Design review of a minibinder against a cupin domain-containing protein

The target is a cupin domain-containing protein from the Bacteroidota/Chlorobiota group.

Target sequence: MNTTISETKTPNLKVSKKGNTFKILEVTAETDALMPPHLSTNEAVVIVQEGDAVLEINGTTNHLTQNDVFVVPAATAHTLSIKSKFKAVVIMELDSQIEFVN

Starting binder sequence: MEEDLKLAEKLAELIKKGKLSKKEKFELAKEAKELYKRNPKESEAFRYLMYEVVINLDVPFLHIENGKLVFSEDEIEELQ

The two are predicted to dock like this:
């Protein structure tokens, strides 16, 4: 049952750059946006450029703010909750895929 | 609408298989464009598919803005 999804804001996202090994995502989001549980098959690096977010992973709460760098482990479910107007870049390998989980 | 949900599920399966040629990426982009034009409302089947299409295919002509899948004309023309 997904009754809260229609009211939930989600991040804006684009693949802005690609090299021979990495792809770069640009992520922006409004306050209270949520990315529900998901994982990436390979590691992902999150670099926060603006704002604040909370990344929950393995029962641990990680507060991310401007200039923080966080490495998301491969195949590990996490959420991202936006606490203020947010901008970040995410770096992952070209063959990395995301999957949404329960 | 029900046929479009089946199409969305098929697209998700094709994306998960991976190893898509440039021609296959163009075909999937065209199908996604038409699917989204016919179904402008947010739905469960299309909401997560947007993120999977943009990130997993890493296609430069699609992005997500304001909860919607958005198309870049220039990149689609280059694939032709």
């Amino acid at each position: 049952m997904n009754t809260t999804i229609s009211e939930t804001k989600t991040p804006n996202l684009k693949v802005s750059k690609k090299g021979n090994t990495f792809k770069i995502l640009e992520v922006t989001a409004e306050t209270d946006a949520l990315m529900p549980p998901h994982l990436s098959t390979n590691e992902a690096v999150v670099i926060v450029q603006e704002g604040d977010a909370v990344l929950e992973i393995n029962g641990t709460t990680n507060h991310l703010t401007q200039n923080d760098v966080f490495v998301v482990p491969a195949a590990t479910a996490h959420t991202l909750s936006i606490k203020s107007k947010f901008k970040a870049v995410v770096i992952m390998e070209l063959d990395s895929q995301i999957e949404f989980v329960n | 609408m029900e046929e479009d949900l089946k199409l969305a599920e098929k697209l998700a399966e094709l994306i998960k298989k991976g190893k898509l040629s440039k021609k296959e990426k163009f075909e999937l982009a065209k199908e996604a464009k038409e699917l989204y034009k016919r179904n402008p409302k947010e739905s469960e089947a299309f909401r997560y598919l947007m993120y999977e299409v943009v990130i997993n295919l890493d296609v430069p002509f699609l992005h997500i803005e304001n909860g919607k899948l958005v198309f870049s004309e220039d990149e689609i023309e280059e694939l032709q």

All structures and binding effects described here are computed predictions, and none has been measured in an experiment.

The first mutant, Y48W/I55D/D58V, is predicted to be severely damaging and has no reliable bound pose. In the starting binder, the initial baseline, Tyr48 and Ile55 lie on helix 3, the former against target Pro36 and Phe100, the latter against target Leu13, Leu25 and Ile98. Asp58, in the following loop, forms a salt bridge with target Lys18. Putting a charge into a hydrophobic patch and a hydrophobe beside lysines could each be costly.

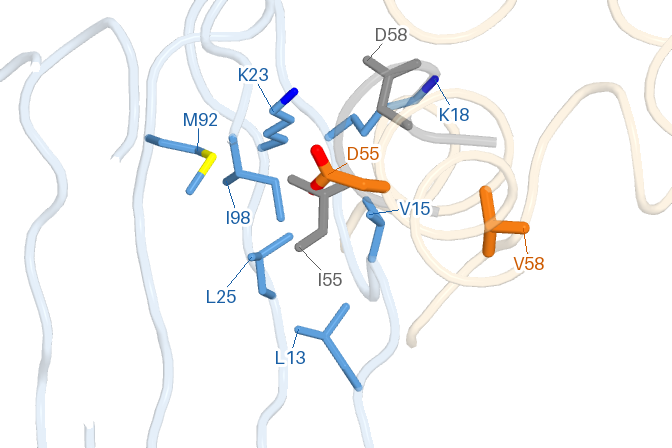
I55D and D58V laid onto the earlier design's pose near target Leu13, Lys18, Leu25 and Ile98, with old side chains gray, new ones orange and target residues blue. Dashes in these pictures mark polar contacts in a single prediction; the text goes by what most predictions agree on, which may be fewer bonds.

R47L/I64Y is expected to be a weaker binder than the baseline. Arg47 on helix 3 hydrogen bonds to the backbone of target Thr8, whereas leucine only grazes target Thr10. Ile64 on strand 1 pairs backbone to backbone with target Leu13, and tyrosine trades this for faint contact with target Thr10, Pro11 and Asn12. Binder Asp58 also loses its packing and backbone hydrogen bond with target Lys18, suggesting that the disturbance spreads.

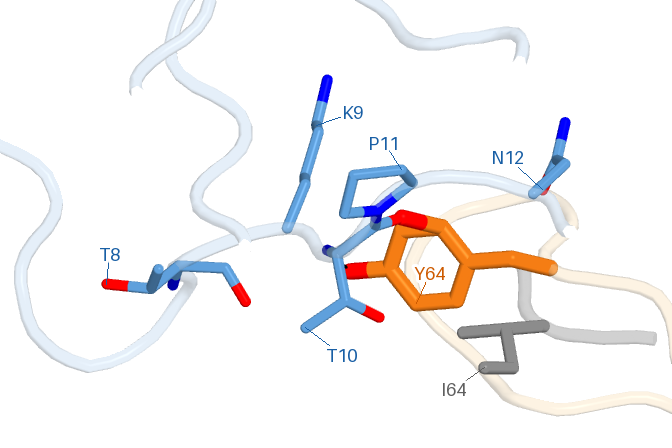
I64Y beside target Thr10, Pro11 and Asn12, with the old binder laid onto the new pose.

Y48N/H63F is predicted to be advantageous and becomes the baseline. The smaller Asn48 keeps contact with target Phe100 but gives up Pro36, while Phe63 on strand 1 rests on target Lys14 as histidine did. On helix 1, binder Lys16 gains packing with target Gln97 and a salt bridge to Glu99. The binder may be seated a little differently, though neither substitution can take the credit alone.

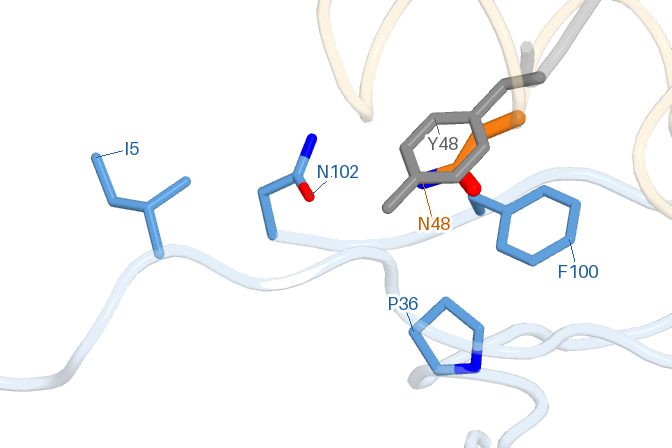
Y48N with target Ile5, Pro36, Phe100 and Asn102.

R47K/N56L/F63E scores far below the new baseline, and no dependable complex emerges. In that baseline, Arg47 lies against target Thr10 and Phe63 against target Lys14. Asn56 on helix 3 contacts target Gln97 and hydrogen bonds to the backbone of Ile98. A leucine side chain cannot make that bond, which is one plausible cause of the decline.

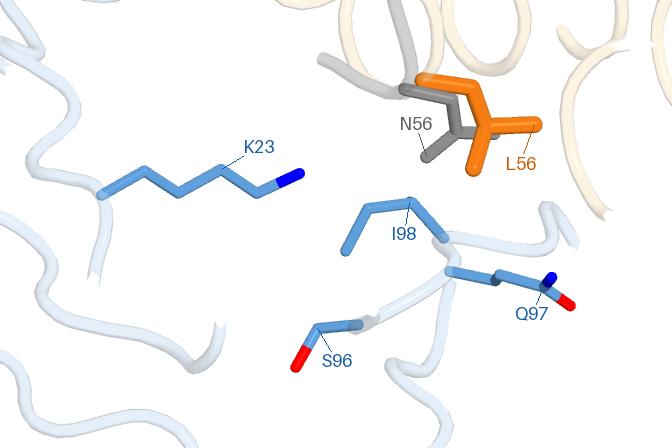
N56L with target Lys23, Ser96, Gln97 and Ile98.

N48Y/F63R/E65K is expected to hurt. Restoring Tyr48 recovers the contact with target Pro36, while Arg63 still lies on target Lys14 but now brings like charges together. Binder position 65 only brushes target Asn12 as either glutamate or lysine, and Asp58 loses its backbone hydrogen bond to target Lys18. Repulsion near Lys14 may contribute, and the recovered packing is evidently not enough to offset the losses.

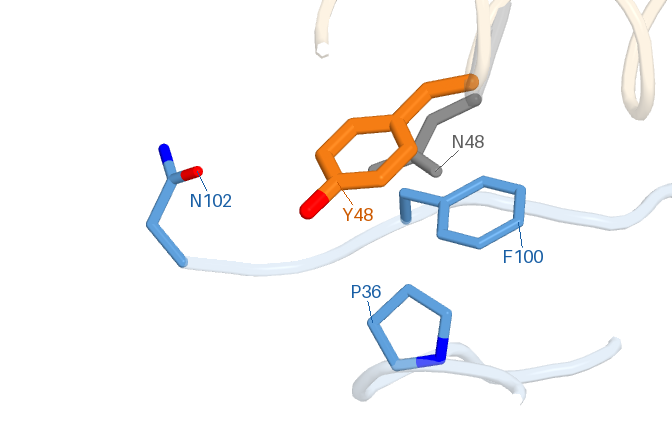
N48Y with target Pro36, Phe100 and Asn102.

With E52K/D58L/V59T, predicted binding falls sharply and the pose becomes uncertain. Glu52 on helix 3 had rested on target Glu99 and Phe100 and hydrogen bonded to the Phe100 backbone. Asp58 had formed salt bridges with target Lys18 and Lys23, while its loop neighbor Val59 hardly reached target Val15. Removing both well-connected carboxylates probably matters more than the change at the peripheral valine.

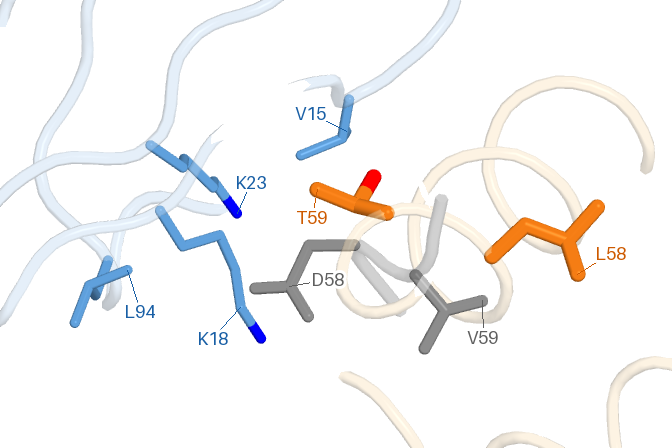
D58L and V59T laid onto the earlier design's pose near target Val15, Lys18, Lys23 and Leu94.

The single substitution R47M is predicted to help and is carried into the baseline. Arginine was lying against target Thr10, whereas methionine makes no lasting contact with the target. The contacts do not explain the gain, but they suggest that this position need not grip the target at all.

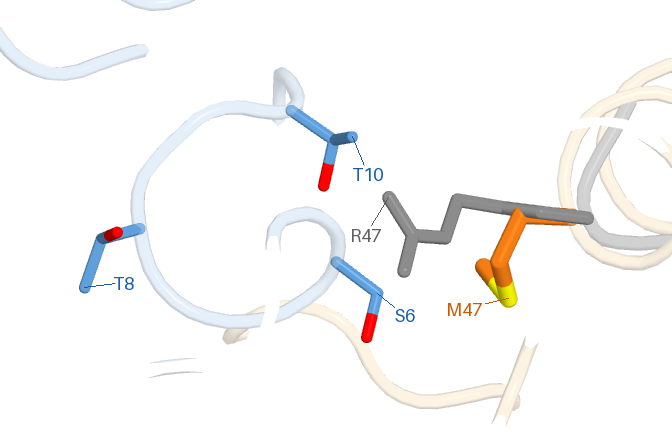
R47M with target Ser6, Thr8 and Thr10.

Y51R, also made alone, is expected to be a much weaker binder. Tyr51 on helix 3 nestles among target Thr10, Leu13, Met35 and Phe100, hydrogen bonding to Thr10 and the backbone of Pro11. Arginine reaches target Leu13, Pro36 and Phe100 but makes neither bond. Other contacts rearrange too: binder Ile55 leaves target Leu13 and gains Met92, and Asp58 loses target Val15 and its backbone bond to Lys18. This largely hydrophobic site appears to suit an aromatic ring with a polar tip far better than a flexible, charged chain.

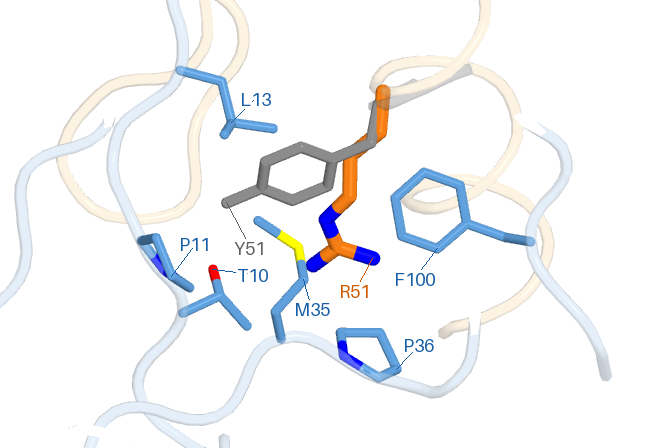
Y51R with target Thr10, Pro11, Leu13, Met35, Pro36 and Phe100.

E52Q/V54L is predicted to be highly damaging, leaving no trustworthy pose. Both substitutions on helix 3 look conservative. However, glutamine removes the charge from the group that bonds to the backbone of target Phe100, and leucine adds bulk where Val54 only skims target Leu13 and Val15. A weakened hydrogen bond or crowding could be responsible.

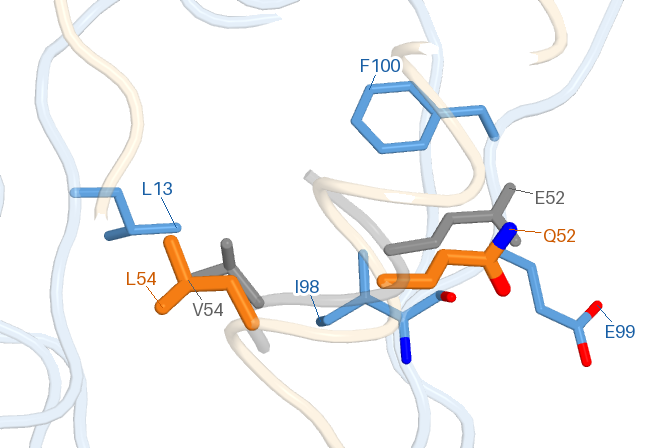
E52Q and V54L with target Leu13, Ile98, Glu99 and Phe100.

M47Y/E52R/E75K scores far below the baseline despite several new contacts. Tyr47 reaches target Thr10, Arg52 forms a salt bridge with target Glu99 and lies on Ile98 and Phe100, and binder Lys16 gains a backbone hydrogen bond with target Gln97. In exchange, the bond from binder position 52 to the Phe100 backbone disappears. On helix 4, the salt bridge from Glu75 to target Lys14 becomes a meeting of like charges. The interactions of the original glutamates seem to be worth more than their replacements.

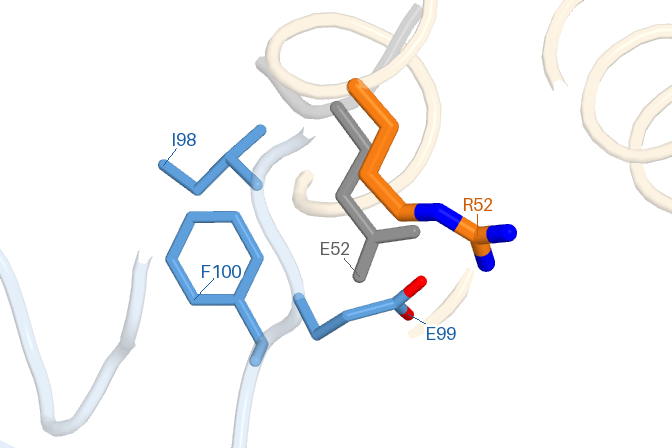
E52R with target Ile98, Glu99 and Phe100.

I64Q by itself is expected to hurt greatly, and the binder can no longer be placed with confidence. Ile64 bonds to target Leu13 through its backbone, which glutamine could in principle also do, so the contacts give no direct explanation. Isoleucine's hydrophobic, beta-branched side chain may hold strand 1 in the shape needed for pairing, which would also fit the loss of that bond with tyrosine.

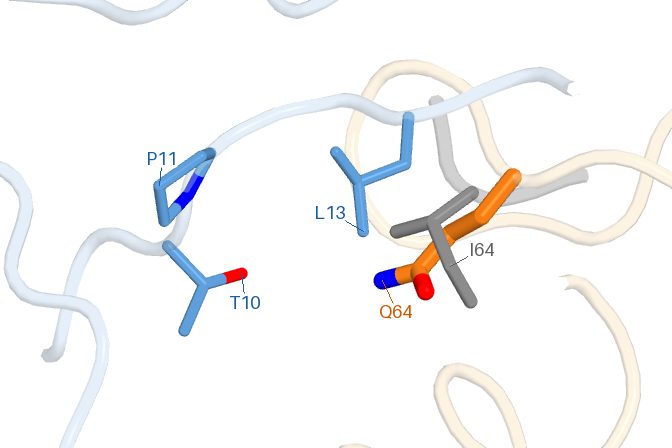
I64Q with target Thr10, Pro11 and Leu13.

V54I/E75K is predicted to be a weaker binder. Ile54 skims target Leu13 and Val15 just as valine did, while Lys75 loses the salt bridge to target Lys14 and finds no other partner. Binder Ile64 and Gly67 pick up contacts with target Asn12, but Lys16 and Glu52 let go of target Glu99, and Asp58 of target Val15. The extra bulk at position 54 brings no evident packing to pay for the lost charge pairs.

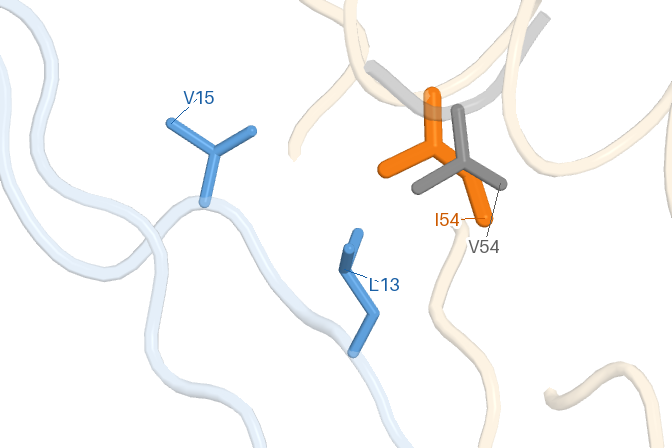
V54I with target Leu13 and Val15.

D58L alone is predicted to be severely damaging, with no credible pose. Binder Asp58 sits against target Val15, Lys18 and Lys23, forming salt bridges with both lysines and a backbone hydrogen bond with Lys18. Leucine cannot pair with those charges, and its bulk may also strain or crowd the loop. This substitution could by itself account for the poor showing of E52K/D58L/V59T.

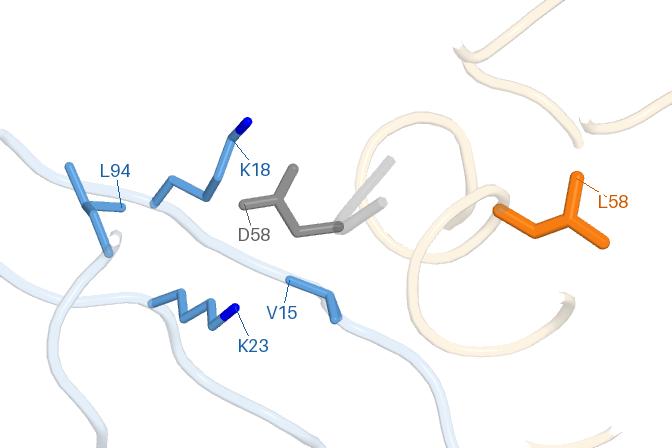
D58L laid onto the earlier design's pose near target Val15, Lys18, Lys23 and Leu94.

A12K/D58G/D74E is predicted to be tolerated, scoring about level with the baseline, which is retained. Binder positions 12 and 74, on helices 1 and 4, have no lasting target contact before or after. Gly58 gives up the salt bridges and packing but keeps the backbone hydrogen bond to target Lys18. Binder Ile55 gains contact with target Met92, and Asn56 a hydrogen bond to target Gln97. The charge at position 58 thus looks dispensable in this combination, and leucine's problem may lie more in bulk or loop geometry.

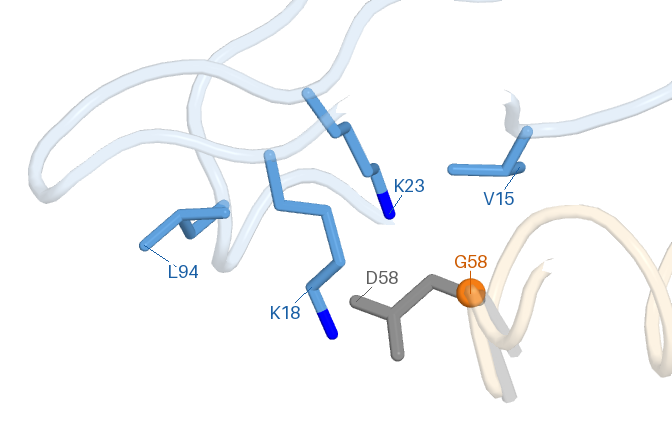
D58G with target Val15, Lys18, Lys23 and Leu94.

E52N/D58M is expected to be a far weaker binder, and its placement is unreliable. Asparagine is neutral and shorter than Glu52, so it may not reach the backbone of target Phe100. Methionine again puts a sizable hydrophobic group where Asp58 met target Lys18 and Lys23. Either could explain the result.

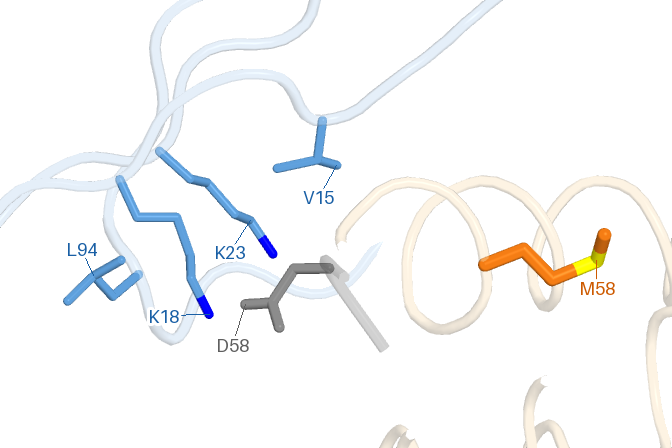
D58M laid onto the earlier design's pose near target Val15, Lys18, Lys23 and Leu94.

K25H/N48E/I64H also scores far below the baseline and yields no convincing complex. Replacing Lys25 on helix 2 should ease a like-charge approach to target Lys18, but Glu48 puts a charge where asparagine met target Phe100, and His64 alters the strand that pairs with target Leu13. Given the effect of I64Q alone, position 64 is a reasonable suspect.

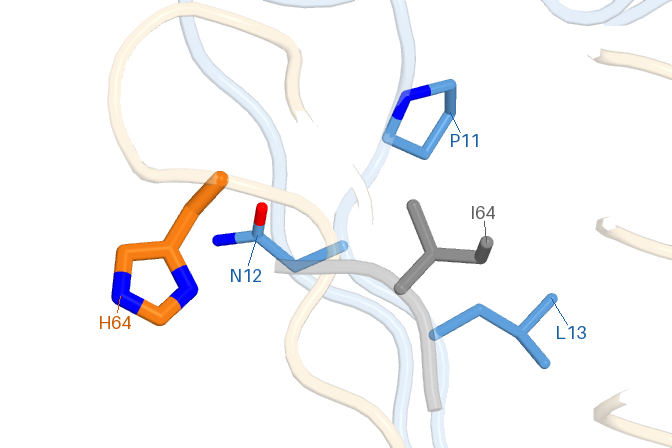
I64H laid onto the earlier design's pose near target Pro11, Asn12 and Leu13.

L20Y/I55V/F71Y is predicted to be advantageous and becomes the baseline. Val55 preserves isoleucine's packing on target Leu13, Leu25 and Ile98 and its backbone hydrogen bond with Lys23. Neither binder position 20, in a loop, nor position 71, on strand 2, has steady target contact before or after. Binder Lys16 gains a backbone hydrogen bond with target Gln97, while Asp58 stops packing on target Lys23. Valine may fit more comfortably, or the tyrosines may act through the binder's fold; the mutant does not separate these possibilities.

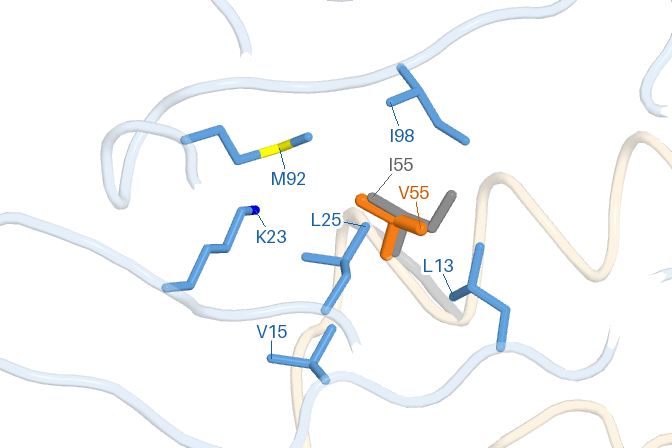
I55V with target Leu13, Val15, Lys23, Leu25, Met92 and Ile98.

Y51K/E52P/E75R is expected to hurt badly, and no reliable pose remains. Lysine removes the ring that sat among target Thr10, Leu13, Met35 and Phe100. Proline cannot reproduce the Glu52 side-chain bond to the backbone of target Phe100 and is likely to distort helix 3. Arginine reverses the charge that paired with target Lys14.

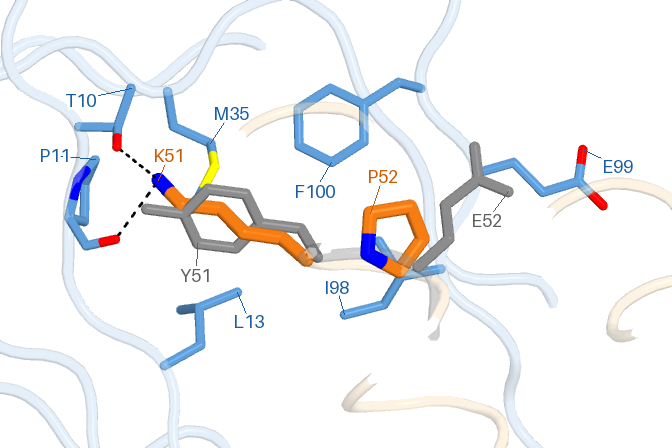
Y51K and E52P with target Thr10, Pro11, Leu13, Met35, Ile98, Glu99 and Phe100.

E75W is predicted to be damaging. Binder Glu75 forms a salt bridge with target Lys14, and tryptophan makes no lasting contact in its place. Because the substitution is made alone, it supports a real contribution from this charge pair, consistent with the lower standing of the mutants carrying lysine or arginine here.

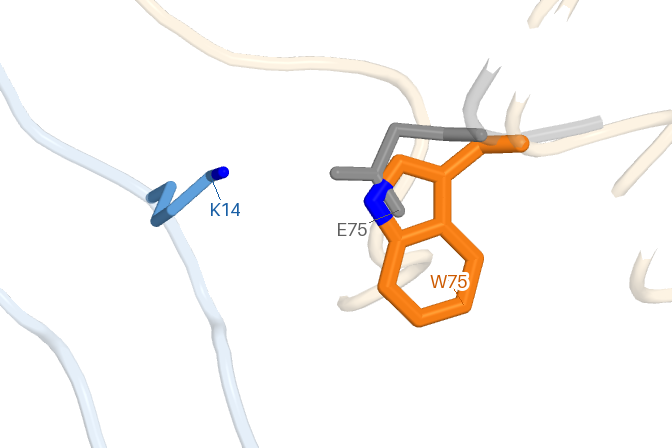
E75W with target Lys14.

The best design overall combines L20Y/R47M/Y48N/I55V/H63F/F71Y. It is expected to be a much stronger binder than the starting design, and its interface is modelled with confidence.

Final binder sequence: MEEDLKLAEKLAELIKKGKYSKKEKFELAKEAKELYKRNPKESEAFMNLMYEVVVNLDVPFLFIENGKLVYSEDEIEELQ

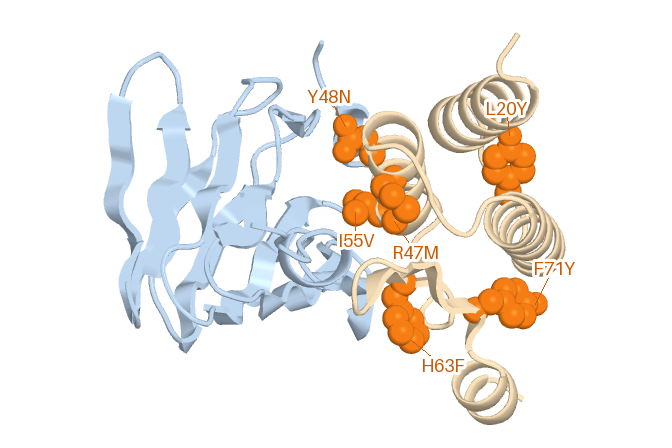
The whole final complex, with the target pale blue, the binder pale orange and side chains that differ from the start shown as orange spheres.

For this target, the predictions favor a binder whose helix 3 covers the hydrophobic surface of target Leu13, Leu25, Met35, Ile98 and Phe100. They favor tyrosine at binder position 51 and a compact, branched hydrophobe at 55, with Glu52 and Asn56 hydrogen bonding to the backbone of target Phe100 and Ile98. Every mutant that changes these two polar residues scores much lower, although neither is changed alone. Methionine is preferred to arginine at 47, while the evidence for Asn48 and Phe63 applies to them as a pair.

Around that helix, the predictions favor Ile64 for strand pairing with target Leu13, and Asp58, or possibly glycine, for the loop's backbone bond to target Lys18. Glu75 supplies a useful partner for target Lys14, and binder Lys16 pairs with target Glu99 in the best design. The changes to avoid are charged residues at binder positions 51 and 55, hydrophobic side chains at 58, polar or aromatic replacements at 64, and positive charge facing target Lys14. Enlarging Val54 shows no predicted benefit.